Substitutions in a minibinder against dynein light chain roadblock

A histidine, set beside leucines on a helix, was the most distinctive residue of this site on dynein light chain roadblock from Anthozoa. The site also took in a neighbouring strand and the loops at either end of it, and the binder was a 93-residue miniprotein. Every structure and outcome here was computed, and none was measured at the bench.

Target sequence: MASSVENILKRIQSHKGVIGSIVVNSEGTPIRSDLDNSTTLLYASNCHHLAKLARSTVRDIDPQNDLSILRVKSRKYEIIIAPYEEYMLIVVQSDLE

Starting binder: SKRITFIFKLNGEYFEMTISFKGDDGSDDFGEDYEPSEAEIEEIKEDDDGNAVLIIKTPSGEILRIKLPKEVLKAENIRVFIDEKNNIIIIVS

The predicted pose of the binder on its target:
Amino acid sequence: MASSVENILKRIQSHKGVIGSIVVNSEGTPIRSDLDNSTTLLYASNCHHLAKLARSTVRDIDPQNDLSILRVKSRKYEIIIAPYEEYMLIVVQSDLE
Amino acid sequence: SKRITFIFKLNGEYFEMTISFKGDDGSDDFGEDYEPSEAEIEEIKEDDDGNAVLIIKTPSGEILRIKLPKEVLKAENIRVFIDEKNNIIIIVS
């Protein structure tokens, strides 16, 4: 049961500016999404790749450490990528205050 | 937490990517109490998977390896700044 994941997603989705969220498994396969299928697949694939590079960098710096959060920000949007248990949460939000 | 921040230009748009991991509690403002100093780039190479690997030397003499997308290999200029808390800023242009 992924009830803790459901609770975190509900809290995230209640925040102003959140456009959508995606949960991927350890292989990068989306298992939950409130975005359309093509957008989900694009974000999951790219974010999984970026997270692997980021995790590798962190562990090269300190092998006992791990990635906490990866943020990718442009002028209009921010993507927040966070490991959680065996999953990875991907949150897309607008940078409009 | 500790951070590595990348600022790069892609297709005419600037992107900021921040990698956060365990370290400081995140209460410190980046750069406010500690001025970053420019770090020396020892090497830029490609790993077996085609990713860029940036090897830098901190002011304390430590060697850090940072993996980046392969597009970094085409950059005209890369500058690295490190503060006393080992927060890192990498500017790719």
């Amino acid at each position: 049961m992924a009830s803790s994941v459901e609770n975190i997603l509900k809290r995230i989705q209640s925040h102003k500016g959140v456009i959508g969220s995606i949960v991927v498994n350890s292989e990068g396969t989306p298992i939950r999404s409130d975005l359309d299928n093509s957008t989900t697949l694009l974000y999951a694939s790219n974010c999984h790749h970026l997270a692997k590079l980021a995790r590798s960098t962190v562990r090269d710096i300190d092998p006992q450490n791990d990635l906490s959060i990866l943020r990718v920000k442009s002028r209009k949007y921010e993507i927040i990528i966070a490991p959680y248990e065996e999953y990875m949460l991907i949150v897309v939000q607008s940078d409009l205050e | 937490s500790k951070r590595i921040t990348f600022i790069f230009k892609l297709n005419g748009e600037y992107f900021e990517m921040t990698i956060s991991f365990k370290g400081d509690d995140g209460s410190d403002d980046f750069g406010e109490d500690y001025e970053p100093s420019e770090a020396e780039i020892e090497e830029i190479k490609e790993d077996d998977d085609g990713n860029a690997v940036l090897i830098i030397k901190t002011p304390s003499g430590e060697i850090l390896r940072i993996k980046l997308p392969k597009e970094v290999l085409k950059a005209e200029n890369i500058r690295v700044f490190i503060d006393e808390k080992n927060n890192i800023i990498i500017i790719v242009s």

At the start, the binder's first strand paired through backbone hydrogen bonds with the target strand from Ser68 to Lys73, while its fourth strand lay against the target helix around Ser56, Thr57 and Ile61. Each mutant was made from, and compared with, the best design so far, which I call the template.

Applied to the starting binder, phenylalanine 21 to methionine was predicted to be beneficial for binding. On the first strand, Phe21 had rested against target Val58 and Asn65. The methionine kept Val58 and reached Ile61 in place of Asn65. Binder Ile4 also met target Ile61, and binder Lys22 gained packing and a backbone hydrogen bond with target Asp66. A flexible hydrophobic chain may have fitted this aliphatic end of the helix better than a rigid ring. This mutant became the template.

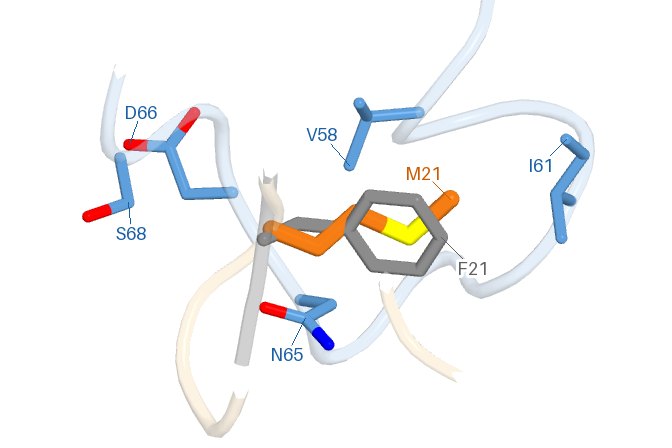
Phenylalanine 21 to methionine, with the old side chain in gray, the new one in orange, and target Val58, Ile61, Asn65, Asp66 and Ser68 in blue. Dashes in these pictures mark polar contacts in a single prediction; some don't hold up in repeat predictions, and the text doesn't count them.

What isoleucine 4 to asparagine produced was tighter predicted binding. This loop residue gave up its contact with target Ile61, and the asparagine found no lasting partner. Elsewhere, binder Phe6 settled against target Asn46, and binder Phe8 and Met17 against target Leu50. The benefit was probably indirect, with the released loop free to lie better along the helix. Asn4 was carried forward alongside Met21.

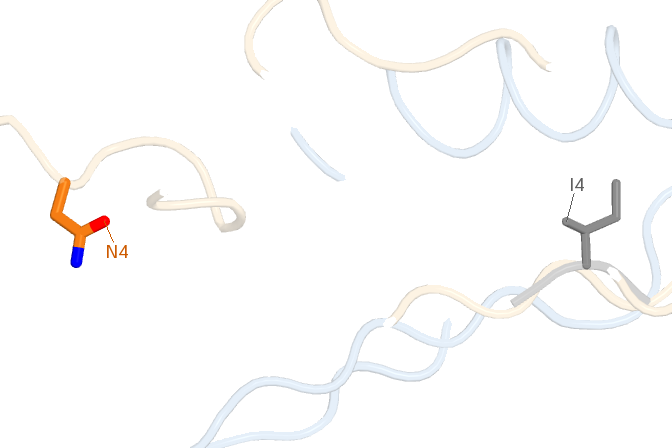
Isoleucine 4 to asparagine, with the old binder laid onto the new pose and no target residue near enough to draw.

The next mutant combined tyrosine 14 to asparagine, methionine 17 to histidine and threonine 18 to tyrosine, and its predicted affinity fell sharply. In the template, loop residue Tyr14 had only grazed the target. On the first strand, Met17 had lain against target Leu50, Leu70 and Val72, and Thr18 had paired backbones with target Arg71. The mutant could not be placed reliably, so there were no new contacts to read. A polar histidine in that hydrophobic patch was a plausible cause, but none of these substitutions was tested alone. All were dropped.

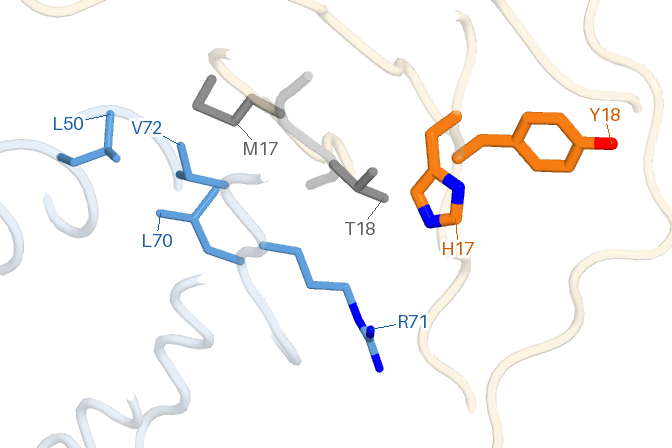
Methionine 17 to histidine and threonine 18 to tyrosine, laid onto the template's pose beside target Leu50, Leu70, Arg71 and Val72.

Applied together, serine 20 to valine, lysine 45 to glutamate and glutamate 84 to lysine were predicted to be neutral for binding. Like the serine, Val20 touched target Ile69 and paired with the backbone of Ser68 and Ile69, bonds that need no particular side chain. Binder positions 45, on the second strand, and 84, in a loop, had no stable target contact with either charge. Binder Phe8 lost target Leu50 at no evident cost, and the template stayed as it was.

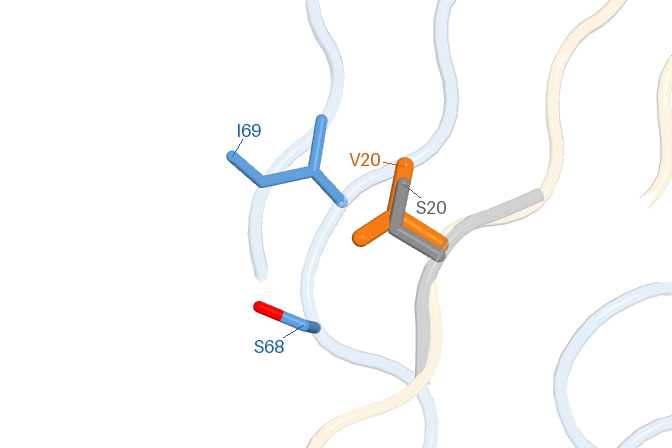
Serine 20 to valine, beside target Ser68 and Ile69.

Phenylalanine 15 to leucine produced essentially unaltered binding in the prediction. The smaller side chain on the first strand still lay against target Ser74 and also reached Val72, while binder Phe6 slipped off target Asn46. An aromatic ring seemed unnecessary here, but the mutant was not adopted.

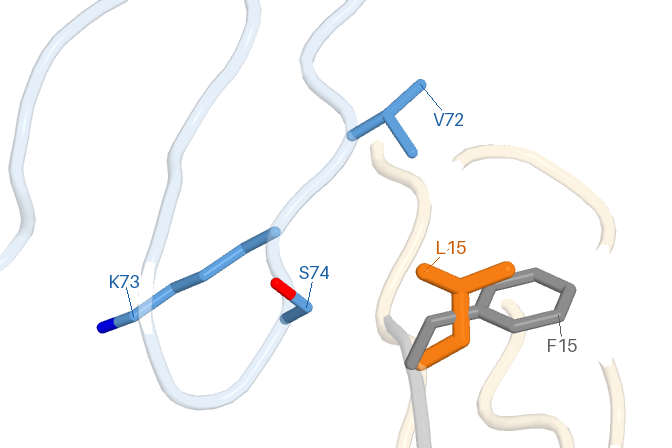
Phenylalanine 15 to leucine, beside target Val72, Lys73 and Ser74.

With glutamate 16 to glutamine, computed affinity was maintained. Both residues formed the same main-chain hydrogen bond with target Lys73, which probably explained why removing the negative charge mattered so little. The template kept Glu16.

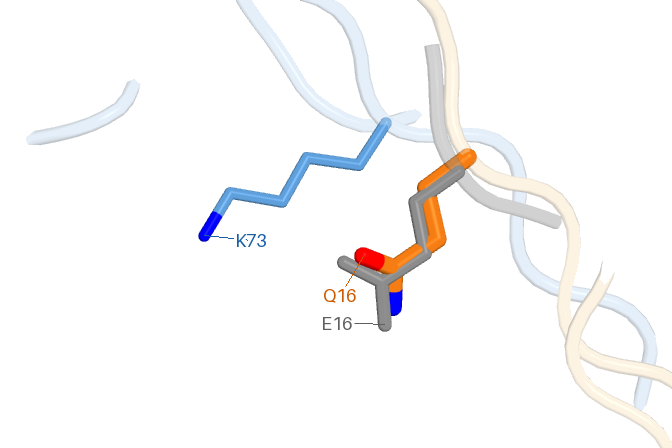
Glutamate 16 to glutamine, beside target Lys73.

Applied to the fourth strand, leucine 64 to isoleucine was predicted to be neutral for binding. Either isomer made hydrophobic contact with target Ile61, so the position of the branch appeared unimportant. Binder Phe6 again left target Asn46, and Leu64 was retained.

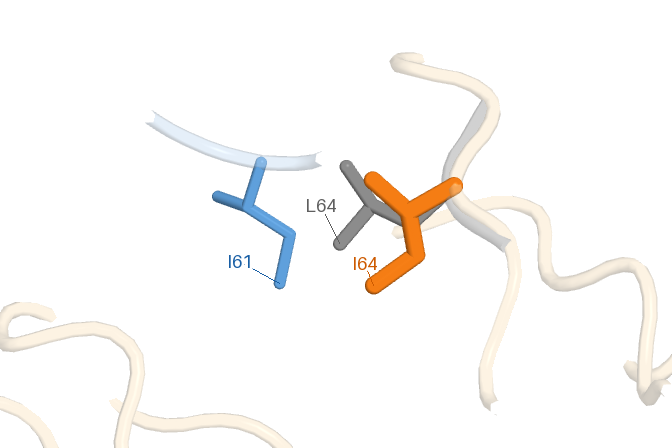
Leucine 64 to isoleucine, beside target Ile61.

What arginine 65 to lysine produced was about the same modelled binding. The arginine, on the fourth strand, had only brushed target Thr57, and the lysine, with the same charge, brushed Thr57 and Asp60. New contacts from binder Met21 to target Asn65 and from binder Asn86 to target Ile61 brought no clear advantage, so the template stood.

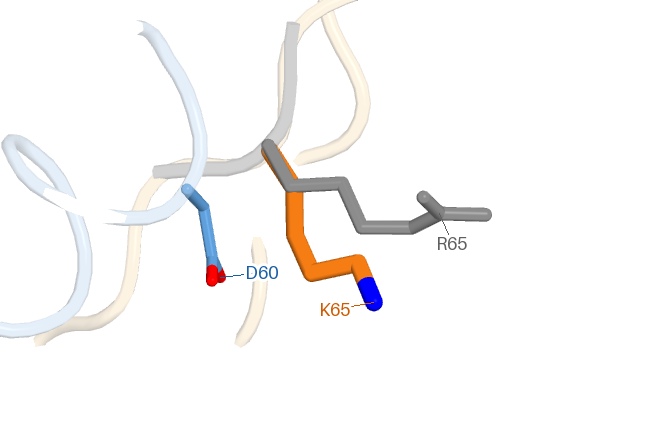
Arginine 65 to lysine, beside target Asp60.

Tyrosine 14 to histidine came next, and predicted affinity held steady. The tyrosine had skimmed target Lys73, Ser74 and Arg75, and the histidine skimmed only Lys73 and Ser74. Binder Phe6 moved from target Asn46 to Tyr43. Neither ring at position 14 seemed to contribute much, and the substitution was not kept.

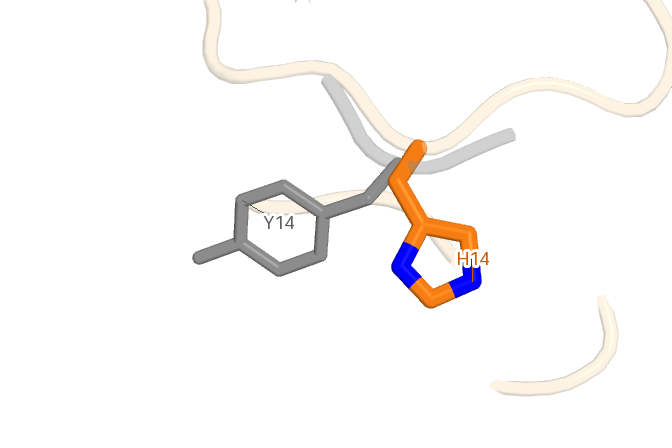
Tyrosine 14 to histidine, with no target residue near enough to draw.

Applied to the template, phenylalanine 8 to asparagine was predicted to make little difference to binding. This loop phenylalanine had covered target Leu50 and Val72, whereas the asparagine held no persistent contact, and binder Met17 lost Leu50 too. However, binder Phe6 moved onto target Leu50 and Ile79, so a neighbouring ring may have compensated. The template kept Phe8.

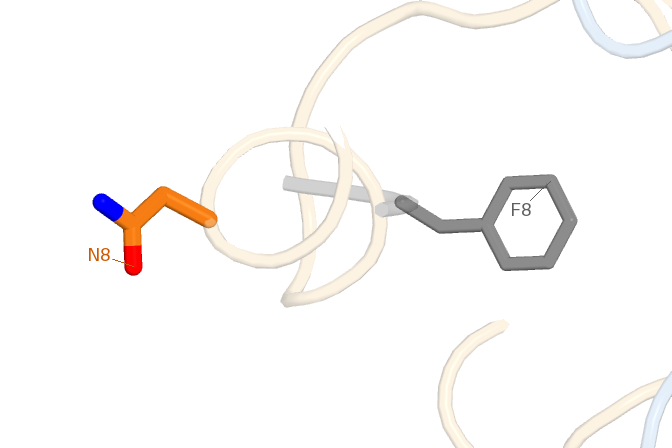
Phenylalanine 8 to asparagine, with the old binder laid onto the new pose and no target residue within drawing range.

Phenylalanine 8 to methionine produced unaltered predicted binding as well. The ring's packing against target Leu50 and Val72 gave way to a glancing touch on Asn46. Binder Met17 again lost target Leu50, while binder Met21 gained target Asn65. These contacts did not explain why the lost packing cost so little. The template was unchanged.

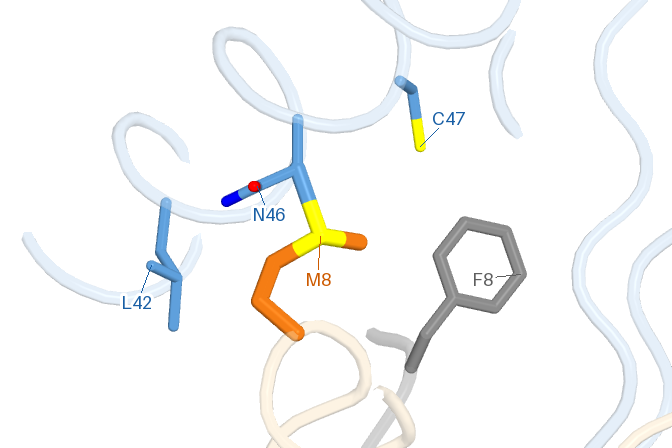
Phenylalanine 8 to methionine, with the old binder laid onto the new pose near target Leu42, Asn46 and Cys47.

For isoleucine 19 to methionine, serine 20 to tyrosine and lysine 22 to tyrosine together, computed affinity was maintained. Binder Met19 kept target Ala54 and added Thr57, and binder Tyr20 preserved the strand pairing while reaching target Arg71. In the following loop, Tyr22 kept the hydrogen bond to target Asn65 but lost the backbone bond with Asp66 and the contact with Leu67. Binder Met21 traded target Ile61 for Asn65, as binder Ile88 picked up Ile61. Gains and losses may have cancelled, and nothing was carried forward.

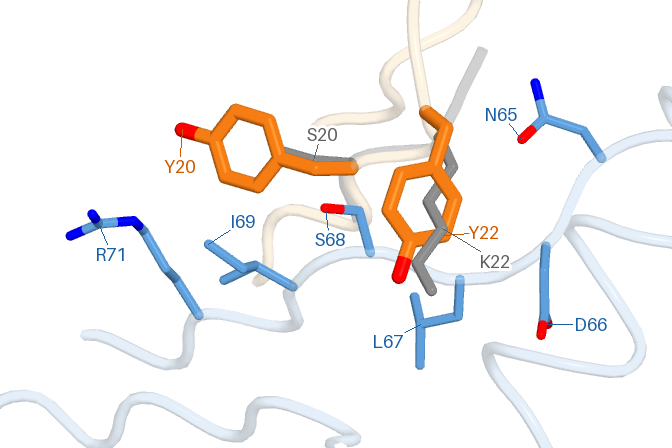
Lysine 22 to tyrosine and serine 20 to tyrosine, beside target Asn65 through Ile69 and Arg71.

Applied as a set, phenylalanine 15 to leucine, methionine 17 to isoleucine and serine 20 to threonine were predicted to be beneficial for binding. Binder Leu15 still met target Ser74, and Thr20 kept the serine's contacts. Binder Ile17 held target Val72 but no longer reached Leu50 or Leu70. Elsewhere, binder Met21 gained target Asn65 and binder Pro69 gained target His49. Isoleucine and threonine are beta-branched and favor strand geometry, so they may have steadied the pairing strand. Leu15 alone had been neutral, though, as had a mutant with beta-branched Val20, and no single substitution could take the credit. This mutant became the template.

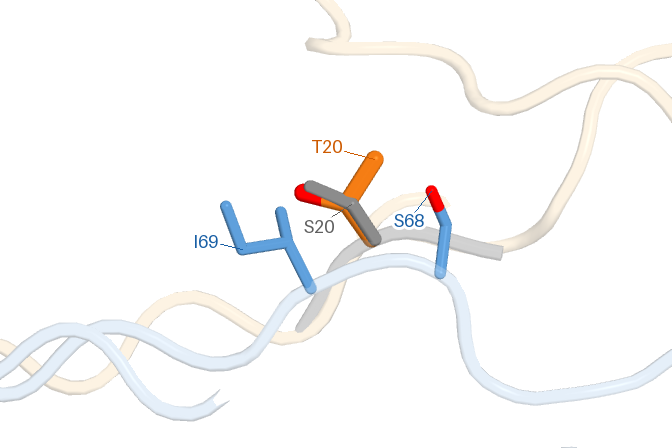
Serine 20 to threonine, beside target Ser68 and Ile69.

What threonine 20 to asparagine produced was unchanged modelled binding. The backbone bonds to target Ser68 and Ile69 persisted, as did the packing against Ile69. Since asparagine is a poorer strand former, this suggested that the previous gain did not depend on threonine itself. Thr20 stayed in the template.

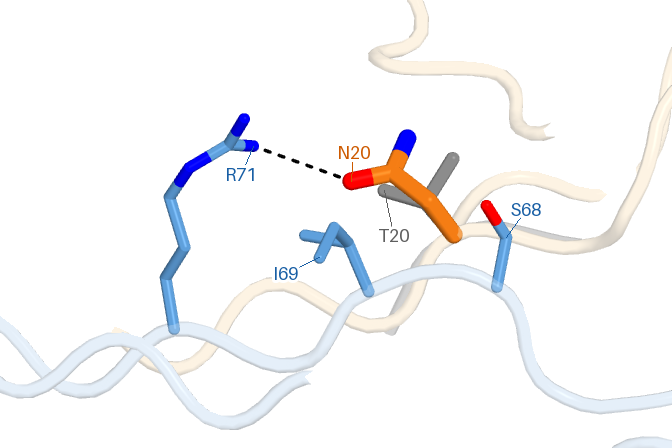
Threonine 20 to asparagine, beside target Ser68, Ile69 and Arg71.

Another mutant combined glutamate 13 to aspartate, leucine 15 to arginine and proline 69 to aspartate, and predicted affinity worsened. Loop residue Glu13 had leaned on target Arg75, and the aspartate formed a salt bridge with it. Binder Arg15 kept target Ser74 and added a backbone bond with Lys73, but brought its positive charge close to that same Arg75. Binder Pro69 had covered target His49, Leu50 and Leu53, of which the aspartate kept only Leu50. The binder shifted, making some new contacts while its Met21 lost target Ile61 and Asn65. Charge repulsion and a carboxylate against a hydrophobic surface could both have contributed. The set was discarded.

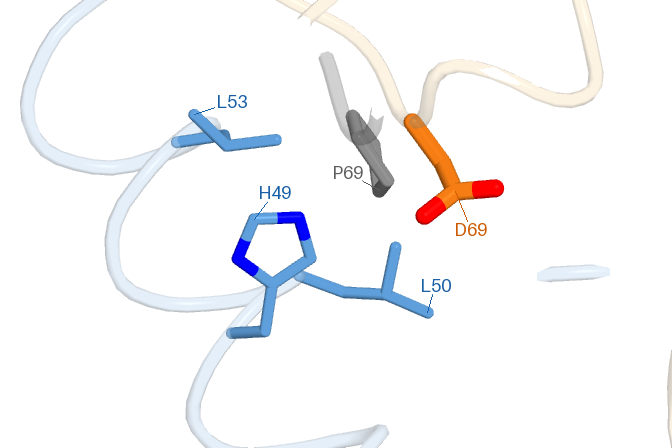
Proline 69 to aspartate, beside target His49, Leu50 and Leu53.

Applied together, leucine 15 to lysine, glutamate 16 to aspartate and lysine 67 to glutamine were predicted to be severely detrimental to binding. Where Leu15 had packed against target Ser74, the lysine only grazed Lys73 and Ser74. Binder Asp16 kept the backbone bond with target Lys73 and gained a salt bridge with Arg71. On the fourth strand, Gln67 retained target Leu53 and Thr57 but lost the lysine's packing and hydrogen bond with Ser56. The pose moved, and binder Pro69 came off target His49. A looser hold on the helix and aspartate's low strand propensity were both possible causes, but the effects could not be separated. The template was kept.

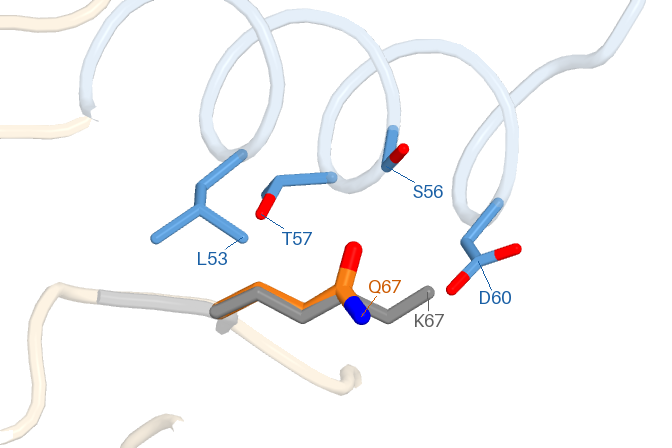
Lysine 67 to glutamine, beside target Leu53, Ser56, Thr57 and Asp60.

The best design overall carried Asn4, Leu15, Ile17, Thr20 and Met21, and it was predicted to bind far better than the starting binder.

Final binder: SKRNTFIFKLNGEYLEITITMKGDDGSDDFGEDYEPSEAEIEEIKEDDDGNAVLIIKTPSGEILRIKLPKEVLKAENIRVFIDEKNNIIIIVS

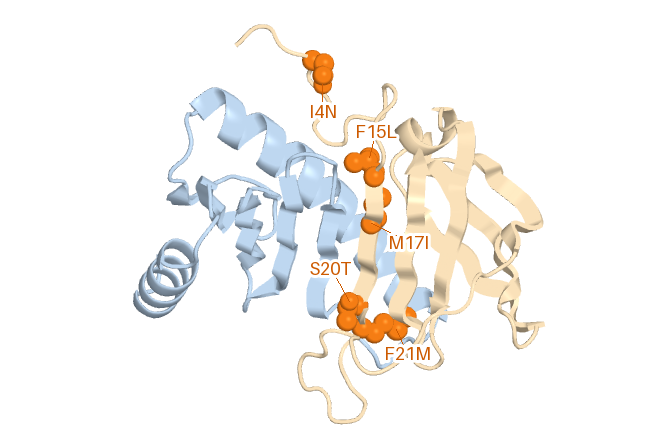
The whole final complex, with the target in pale blue, the binder in pale orange and the side chains that differ from the start as orange spheres.

For this target, the predictions favored a binder strand paired with target Ser68 to Lys73 through the backbone of binder positions 16, 18 and 20. Position 20 accepted varied side chains, and position 16 did not need its charge. The alternating positions were best served by hydrophobic residues: leucine or phenylalanine at 15, isoleucine at 17 against target Val72, isoleucine or methionine at 19 against target Ala54, and methionine at 21 against target Val58 and Ile61. Along the helix, the favored design placed binder Leu64 on target Ile61, binder Ile66 on target Thr57, binder Lys67 on target Ser56, and binder Pro69 across target His49, Leu50 and Leu53. In the binder's early loop, polar asparagine was preferred to isoleucine at 4, and position 8 was tolerant.

The evidence on what to avoid came only from combined substitutions. The predictions disfavored mutants that put a positive charge at binder position 15, near target Lys73 and Arg75, or a polar or charged residue at hydrophobic positions 17 or 69, or that gave up Lys67. In both mutants that gained a salt bridge, it did not make up for the accompanying changes.